User: An aspartate sits on an exposed strand of my target, a bacterial GTP pyrophosphokinase family protein, beside a nonpolar patch formed by helices. I have a nanobody designed against that site.

Target: MENTMKNYEDVDSWKTIMFLYNSALKEVGTKLEILNDEFQHVHKYNPIEHIKTRIKTPESIVKKLRRYGYEISIENMVKYINDIAGVRLICSFTSDIYRLAEMIGNQSDLKVLSIKDYIKNPKESGYKSYHMLVSVPIFLSDSVVDTKVEIQIRTIAMDFWASLEHKIYYKFEGDAPDYISRDLRECAEMVSTLDEKMLSLNEAIQECLEKQEELNMSTKTKESNRQDQRVLQGLD

Starting nanobody: QVQLVESGGGLVQPGRSLRLSCAASGYTGNFILSAWYRQAPGKQRELVASILIFGSTNYADSVKGRFTISRDNGKNTVYLQMNSLKPEDTAVYYCNVNGESYWGQGTQVTVSS

How do they meet?

Advisor: Every structure and outcome here is computed, with no binding measurement behind it. With each chain numbered sequentially, that aspartate is the target's Asp146. The nanobody's CDR1 hydrogen bonds along its strand and sets Ile32 against the target's Leu20, Tyr21, Val78 and Thr147. CDR2 lies mainly against the helices, and CDR3 reaches the strands.

User: What does Tyr102Met do in the nanobody?

Advisor: Predicted affinity stays about level, so the starting design is kept. Neither tyrosine nor methionine makes lasting contact with the target from this CDR3 position, which probably explains the indifference.

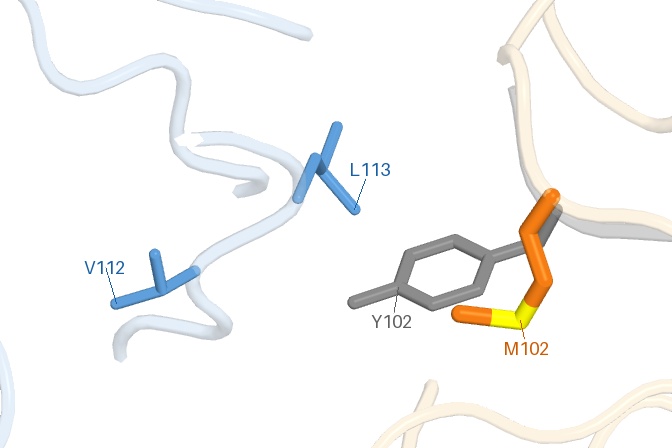
Tyr102Met, with the old side chain in gray, the new one in orange, and the target's Val112 and Leu113 in blue. These views use one predicted model apiece and draw its polar contacts as dashes; a bond that most other predictions lack is treated as absent in the text.

User: What about Ile32Met, Glu100Ile and Ser101Leu together?

Advisor: The complex is predicted to be about as stable as before, and none is carried forward. In CDR1, Met32 keeps isoleucine's partners and also reaches the target's Ile17. In CDR3, Ile100 rests on the target's Leu113 as glutamate did, while position 101 stays out of steady contact.

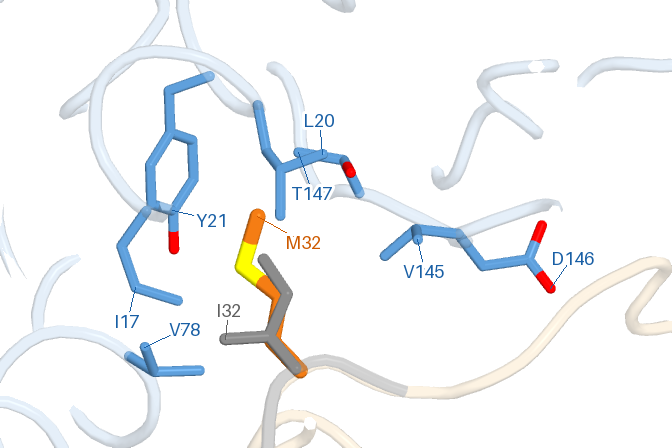
Ile32Met among the target's Ile17, Leu20, Tyr21, Val78 and Thr147.

User: And Thr28Ser?

Advisor: This step leaves predicted affinity essentially unchanged, so threonine stays. Serine lacks its methyl group and loses contact with the target's Phe139, but this CDR1 position still touches Pro137 and bonds to Asp146 through its own backbone. The lost contact seems to matter little.

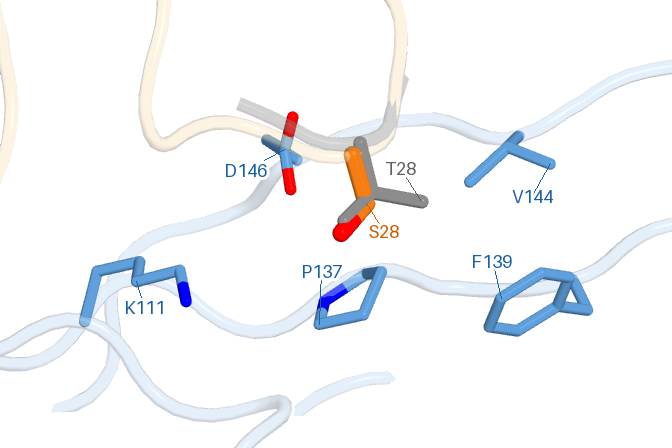
Thr28Ser beside the target's Pro137, Phe139 and Asp146.

User: How do Asn30Leu, Phe54Asp and Asn98Asp fare?

Advisor: They are predicted to destabilize the complex severely and are dropped. Before, CDR1's Asn30 paired with the backbone of the target's Val144 and Asp146, CDR2's Phe54 lay against its Ser13 and Ile17, and CDR3's Asn98 hydrogen bonded to its Asp146 backbone and Lys148. The variant cannot be placed reliably, so its contacts are unknown. New negative charges near a nonpolar surface and an aspartate could be costly, but no single substitution can be blamed.

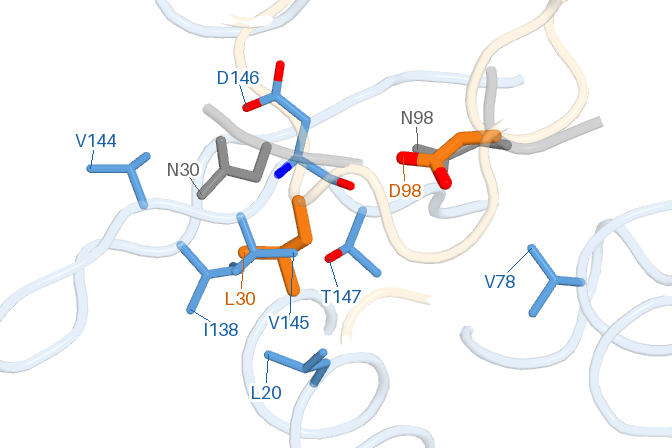
Asn30Leu and Asn98Asp, with the variant laid onto the earlier design's pose, near the target's Val144, Val145, Asp146 and Thr147.

User: What happens with Phe54Met?

Advisor: Predicted affinity rises, making this the best design so far. Methionine keeps the contacts with the target's Ser13 and Ile17 and adds Thr16. A slim, flexible side chain may follow this helix surface better than a rigid ring.

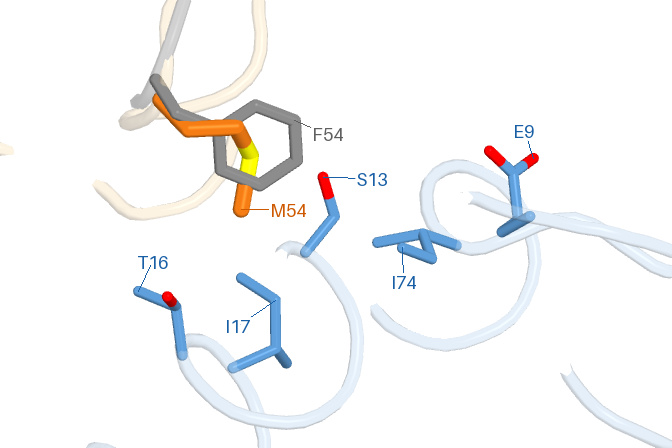
Phe54Met against the target's Ser13, Thr16 and Ile17.

User: With Met54 in place, what does Gly29Arg do?

Advisor: It makes little difference to predicted affinity and is not kept. Glycine in CDR1 bonded to the target's Asp146 through its backbone, whereas arginine forms a salt bridge with that residue and lies against it and Val144. The binder's Phe31 also meets Asp146, and its Glu100 pairs with the target's Lys111. However, the binder's Tyr27 and Thr28 let go of Asp146, and Thr28 leaves the target's Pro137, so gains and losses may cancel.

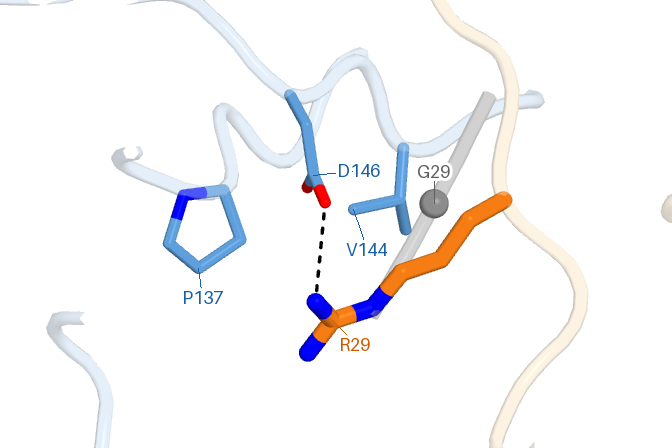
Gly29Arg beside the target's Pro137, Val144 and Asp146.

User: What about Asn30Leu, Met54Thr and Asn58Ser?

Advisor: The combination is predicted to stabilize the complex, and all three enter the best design so far. Leu30 keeps the backbone pairing with the target's Val144 and Asp146, which needs no polar side chain. Thr54 gives up the target's Ile17 but still touches Ser13 and Thr16, and now hydrogen bonds to Ser13. In CDR2, Ser58 only grazes the target's Glu75, to which asparagine hydrogen bonded.

Elsewhere, the binder's Ile32 and Leu52 reach the target's Ile17, and its Tyr37 settles against the target's Lys79. Its Tyr27 and Thr28 lose the same contacts as in the previous step. The credit belongs to the group.

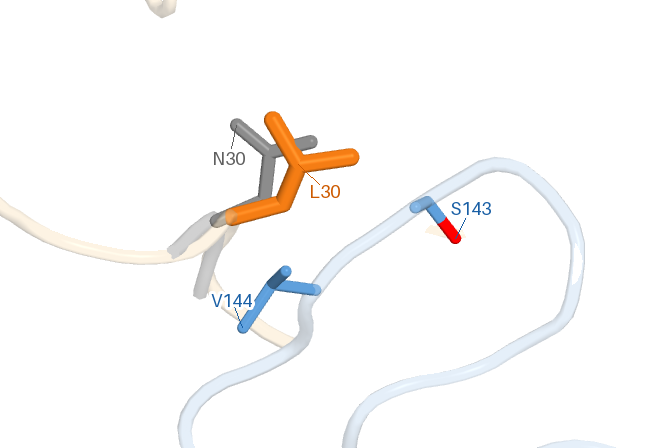
Asn30Leu next to the target's Ser143 and Val144.

User: And Gly29Arg, Leu33Trp and Ile53Met?

Advisor: Predicted affinity falls steeply, so these are discarded. Arg29 again forms a salt bridge with the target's Asp146. Trp33 in CDR1 meets the target's Glu75, Val78 and Lys79 as leucine did, and Met53 in CDR2 adds the target's Leu20 to Val145. The binder's Tyr37 and Leu52 lose their recently gained packing. Extra bulk might push the surfaces apart, but the contacts do not explain so large a drop.

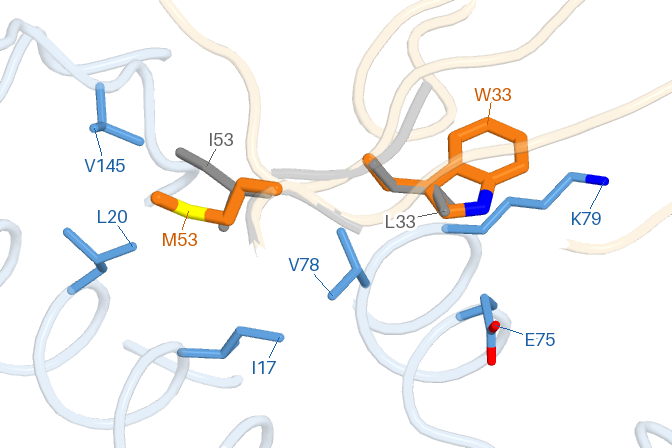
Leu33Trp and Ile53Met with the target's Leu20, Glu75, Val78, Lys79 and Val145.

User: How does Ile32Tyr fare?

Advisor: Predicted stability holds about steady, and isoleucine remains. Tyrosine keeps the same neighbors, adds the target's Val145 and hydrogen bonds to its Thr147. The binder's Tyr27 gains contact with Asp146, and its Leu30 with the target's Ser143. In exchange, the binder's Gly29 and Leu30 lose their backbone bonds to Asp146, and its Leu33 leaves the target's Val78. The loop apparently adjusts around the ring.

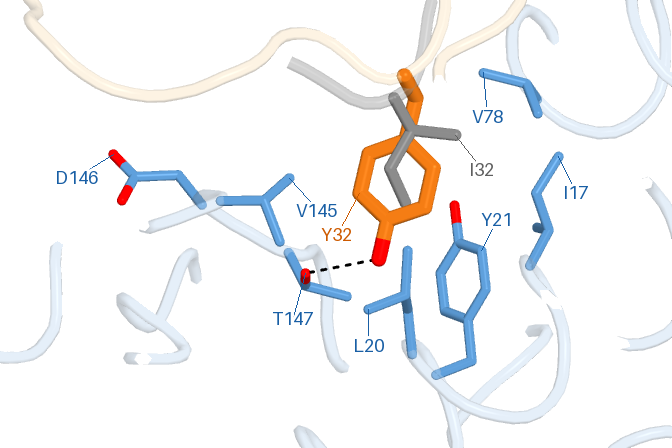
Ile32Tyr among the target's Ile17, Leu20, Tyr21, Val78, Val145 and Thr147.

User: What comes of Leu30Asn, Ile32Leu and Thr54Asp?

Advisor: This step is predicted to destabilize the complex greatly, and nothing is kept. The nanobody lands in a different pose. Asn30 loses the strand pairing and merely brushes the target's Asp12, Trp14 and Ile74. Leu32 leaves the nonpolar patch for the target's Trp14, Ile72 and Ser73, and Asp54 trades the target's Ser13 and Thr16 for Pro58. Aspartate at 54 also appeared in the variant that could not be placed, which makes it a suspect without isolating it.

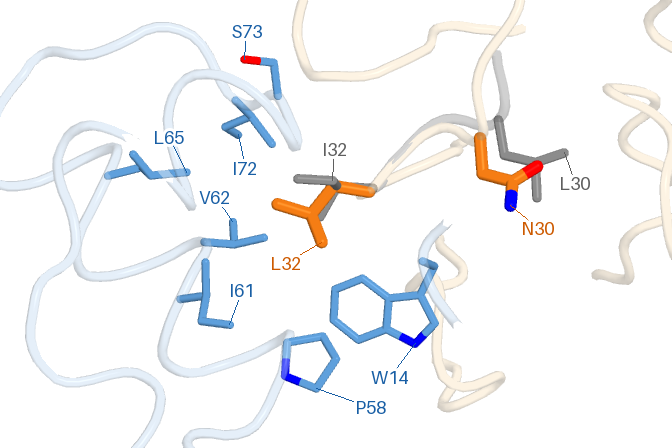
Ile32Leu and Leu30Asn, with the old binder laid onto the new pose, near the target's Trp14, Ile72 and Ser73.

User: What does Gly29Asn do?

Advisor: It is predicted to stabilize the complex and joins the best design so far. Where glycine offered only a backbone bond, asparagine rests against the target's Val144 and Asp146 and hydrogen bonds to the latter. The binder's Tyr27 also gains packing and a hydrogen bond there. Since arginine reached the same residues without benefit, a short polar side chain that leaves room for its neighbors may matter more than opposite charge.

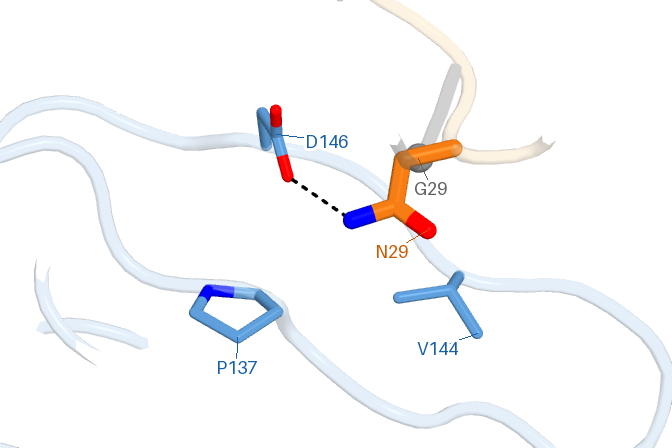
Gly29Asn beside the target's Pro137, Val144 and Asp146.

User: And Tyr27His, Leu30Val and Ile53Phe?

Advisor: Predicted affinity falls, so all three are left behind. His27 still hydrogen bonds to the target's Asp146 but lacks tyrosine's packing there, while Val30 preserves the strand pairing. Phe53 extends beyond the target's Val145 to its Thr16, Leu20 and Leu140, and the binder's Phe31 meets Asp146. The lost tyrosine packing or crowding at 53 could be responsible, but the contacts do not settle it.

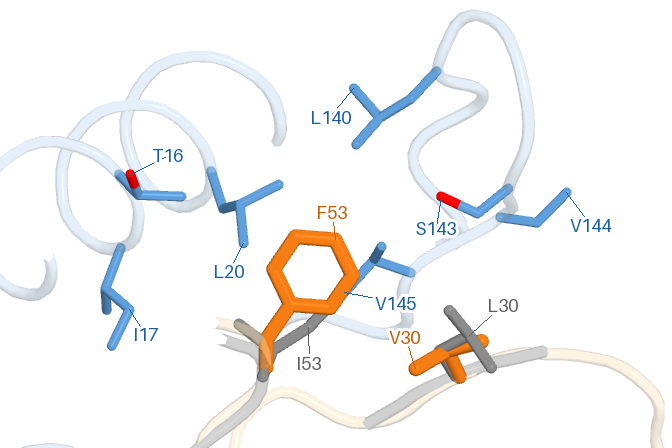
Ile53Phe and Leu30Val with the target's Thr16, Leu20, Leu140, Val144 and Val145.

User: What does Ile32Tyr do now that Asn29 is present?

Advisor: This time it is predicted to destabilize the complex sharply, so isoleucine stays. Tyrosine retains isoleucine's partners, adds the target's Val145 and Asp146, and hydrogen bonds to its Tyr21. Meanwhile, the binder's Leu33 leaves the target's Glu75, its Leu52 leaves Ile17, and its Asn98 loses the backbone bond to Lys148. Without the flexible glycine at 29, CDR1 may no longer make room for the ring, so a substitution tolerated in one design can be costly in the next.

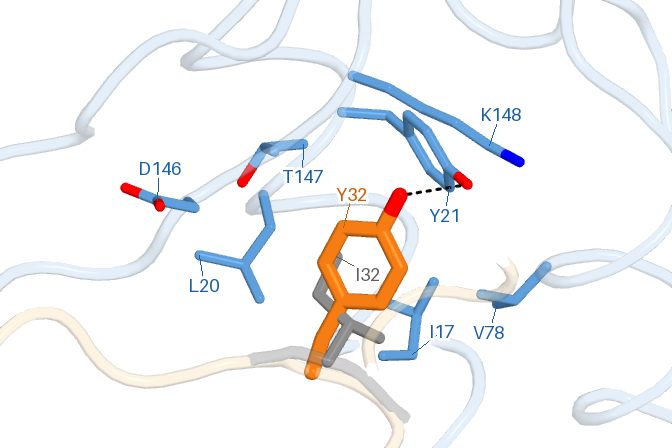
Ile32Tyr among the target's Ile17, Tyr21, Val78, Asp146 and Lys148.

User: How about Thr54Phe?

Advisor: Restoring the original phenylalanine lowers predicted affinity, and threonine is retained. The ring touches the target's Thr16 and Leu20 but gives up both the packing and the hydrogen bond with Ser13. Methionine also outdid phenylalanine without that bond, so fit against the helix probably matters as well as polarity.

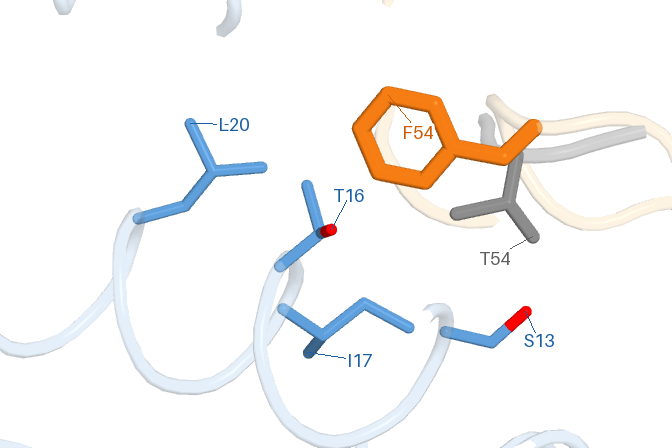
Thr54Phe beside the target's Ser13, Thr16, Ile17 and Leu20.

User: What happens with Ser50Asp?

Advisor: The substitution is predicted to destabilize the complex and is not adopted. Serine in CDR2 only skims the target's Glu75. Aspartate lies against Glu75 and Lys79, forming a salt bridge with the lysine but bringing two negative charges together. The binder's framework Tyr37 loses its hydrogen bond to Lys79, although its Leu47 gains contact there and its Phe31 meets the target's Asp146. Repulsion and the lost bond plausibly outweigh the salt bridge.

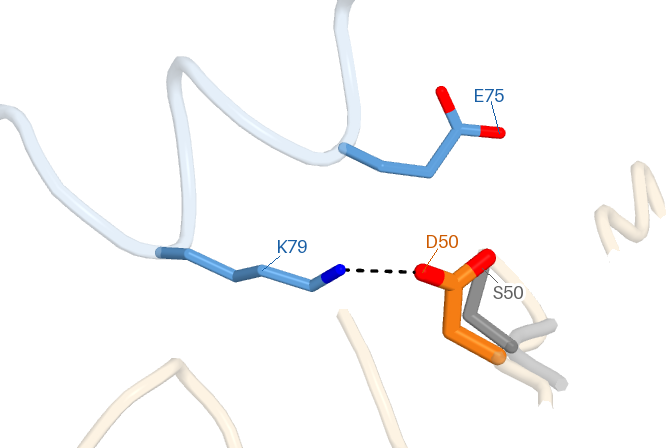
Ser50Asp with the target's Glu75 and Lys79.

User: And Leu33Val, Leu52Asp and Asn98Asp?

Advisor: Predicted affinity falls a long way, and the best design so far stands. The pose shifts, and none of the three positions holds a lasting contact. Leu33 had covered the target's Glu75, Val78 and Lys79, Leu52 its Ile17, Ile74 and Glu75, and Asn98 had bonded to its Asp146 and Lys148. The binder's Tyr27, Ile32 and Glu100 also lose packing with the target's Asp146, Val78 and Leu113, respectively. Less nonpolar surface and new acids near the target's own are likely causes, though their shares cannot be separated.

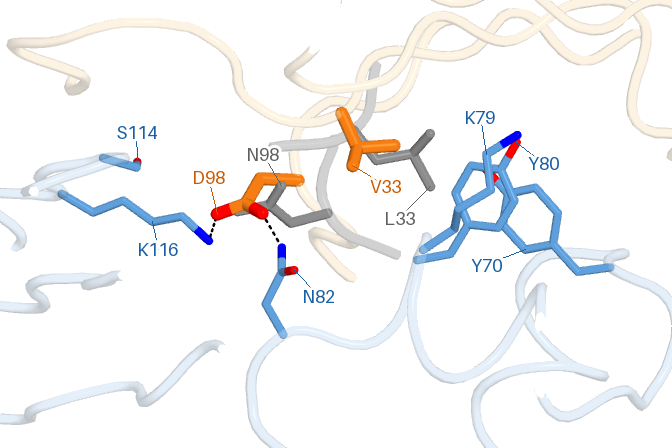
Asn98Asp and Leu33Val, with the old binder laid onto the new pose, near the target's Lys79, Tyr80, Asn82 and Lys116.

User: Which design is best overall?

Advisor: The one carrying Gly29Asn, Asn30Leu, Phe54Thr and Asn58Ser. Its predicted affinity is far above that of the starting nanobody, and its interface is modelled with confidence.

Final nanobody: QVQLVESGGGLVQPGRSLRLSCAASGYTNLFILSAWYRQAPGKQRELVASILITGSTSYADSVKGRFTISRDNGKNTVYLQMNSLKPEDTAVYYCNVNGESYWGQGTQVTVSS

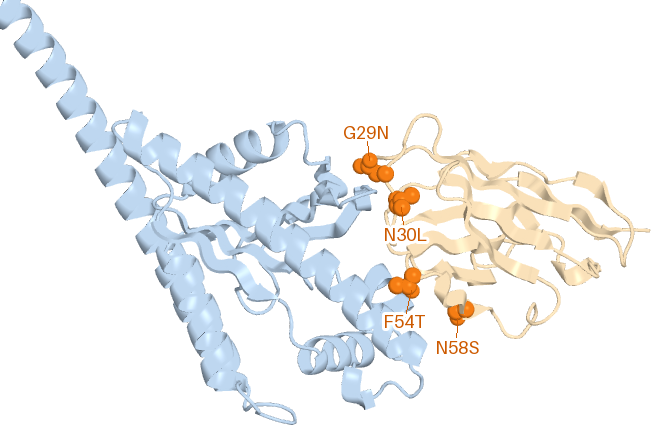
The final complex, with the target in pale blue, the nanobody in pale orange, and the side chains that differ from the start as orange spheres.

User: What does this target want from a binder?

Advisor: Along the strand, the predictions favor neutral hydrogen bonding partners around the target's Asp146: the binder's Tyr27, Asn29 and Asn98, plus backbone pairing from Leu30. Across the nonpolar patch and its edges, they favor medium aliphatic side chains, namely the binder's Ile32, Leu33, Leu52 and Ile53, with its Tyr37 bonding to the target's Lys79. At binder position 54, threonine or methionine suits the target's Ser13 and Thr16 better than phenylalanine.

They disfavor aspartate at binder position 50, beside the target's Glu75, and tyrosine at 32 once Asn29 is present. Aspartate at 52, 54 or 98 and bulkier side chains at 33 or 53 also look risky, though that evidence comes only from combined substitutions.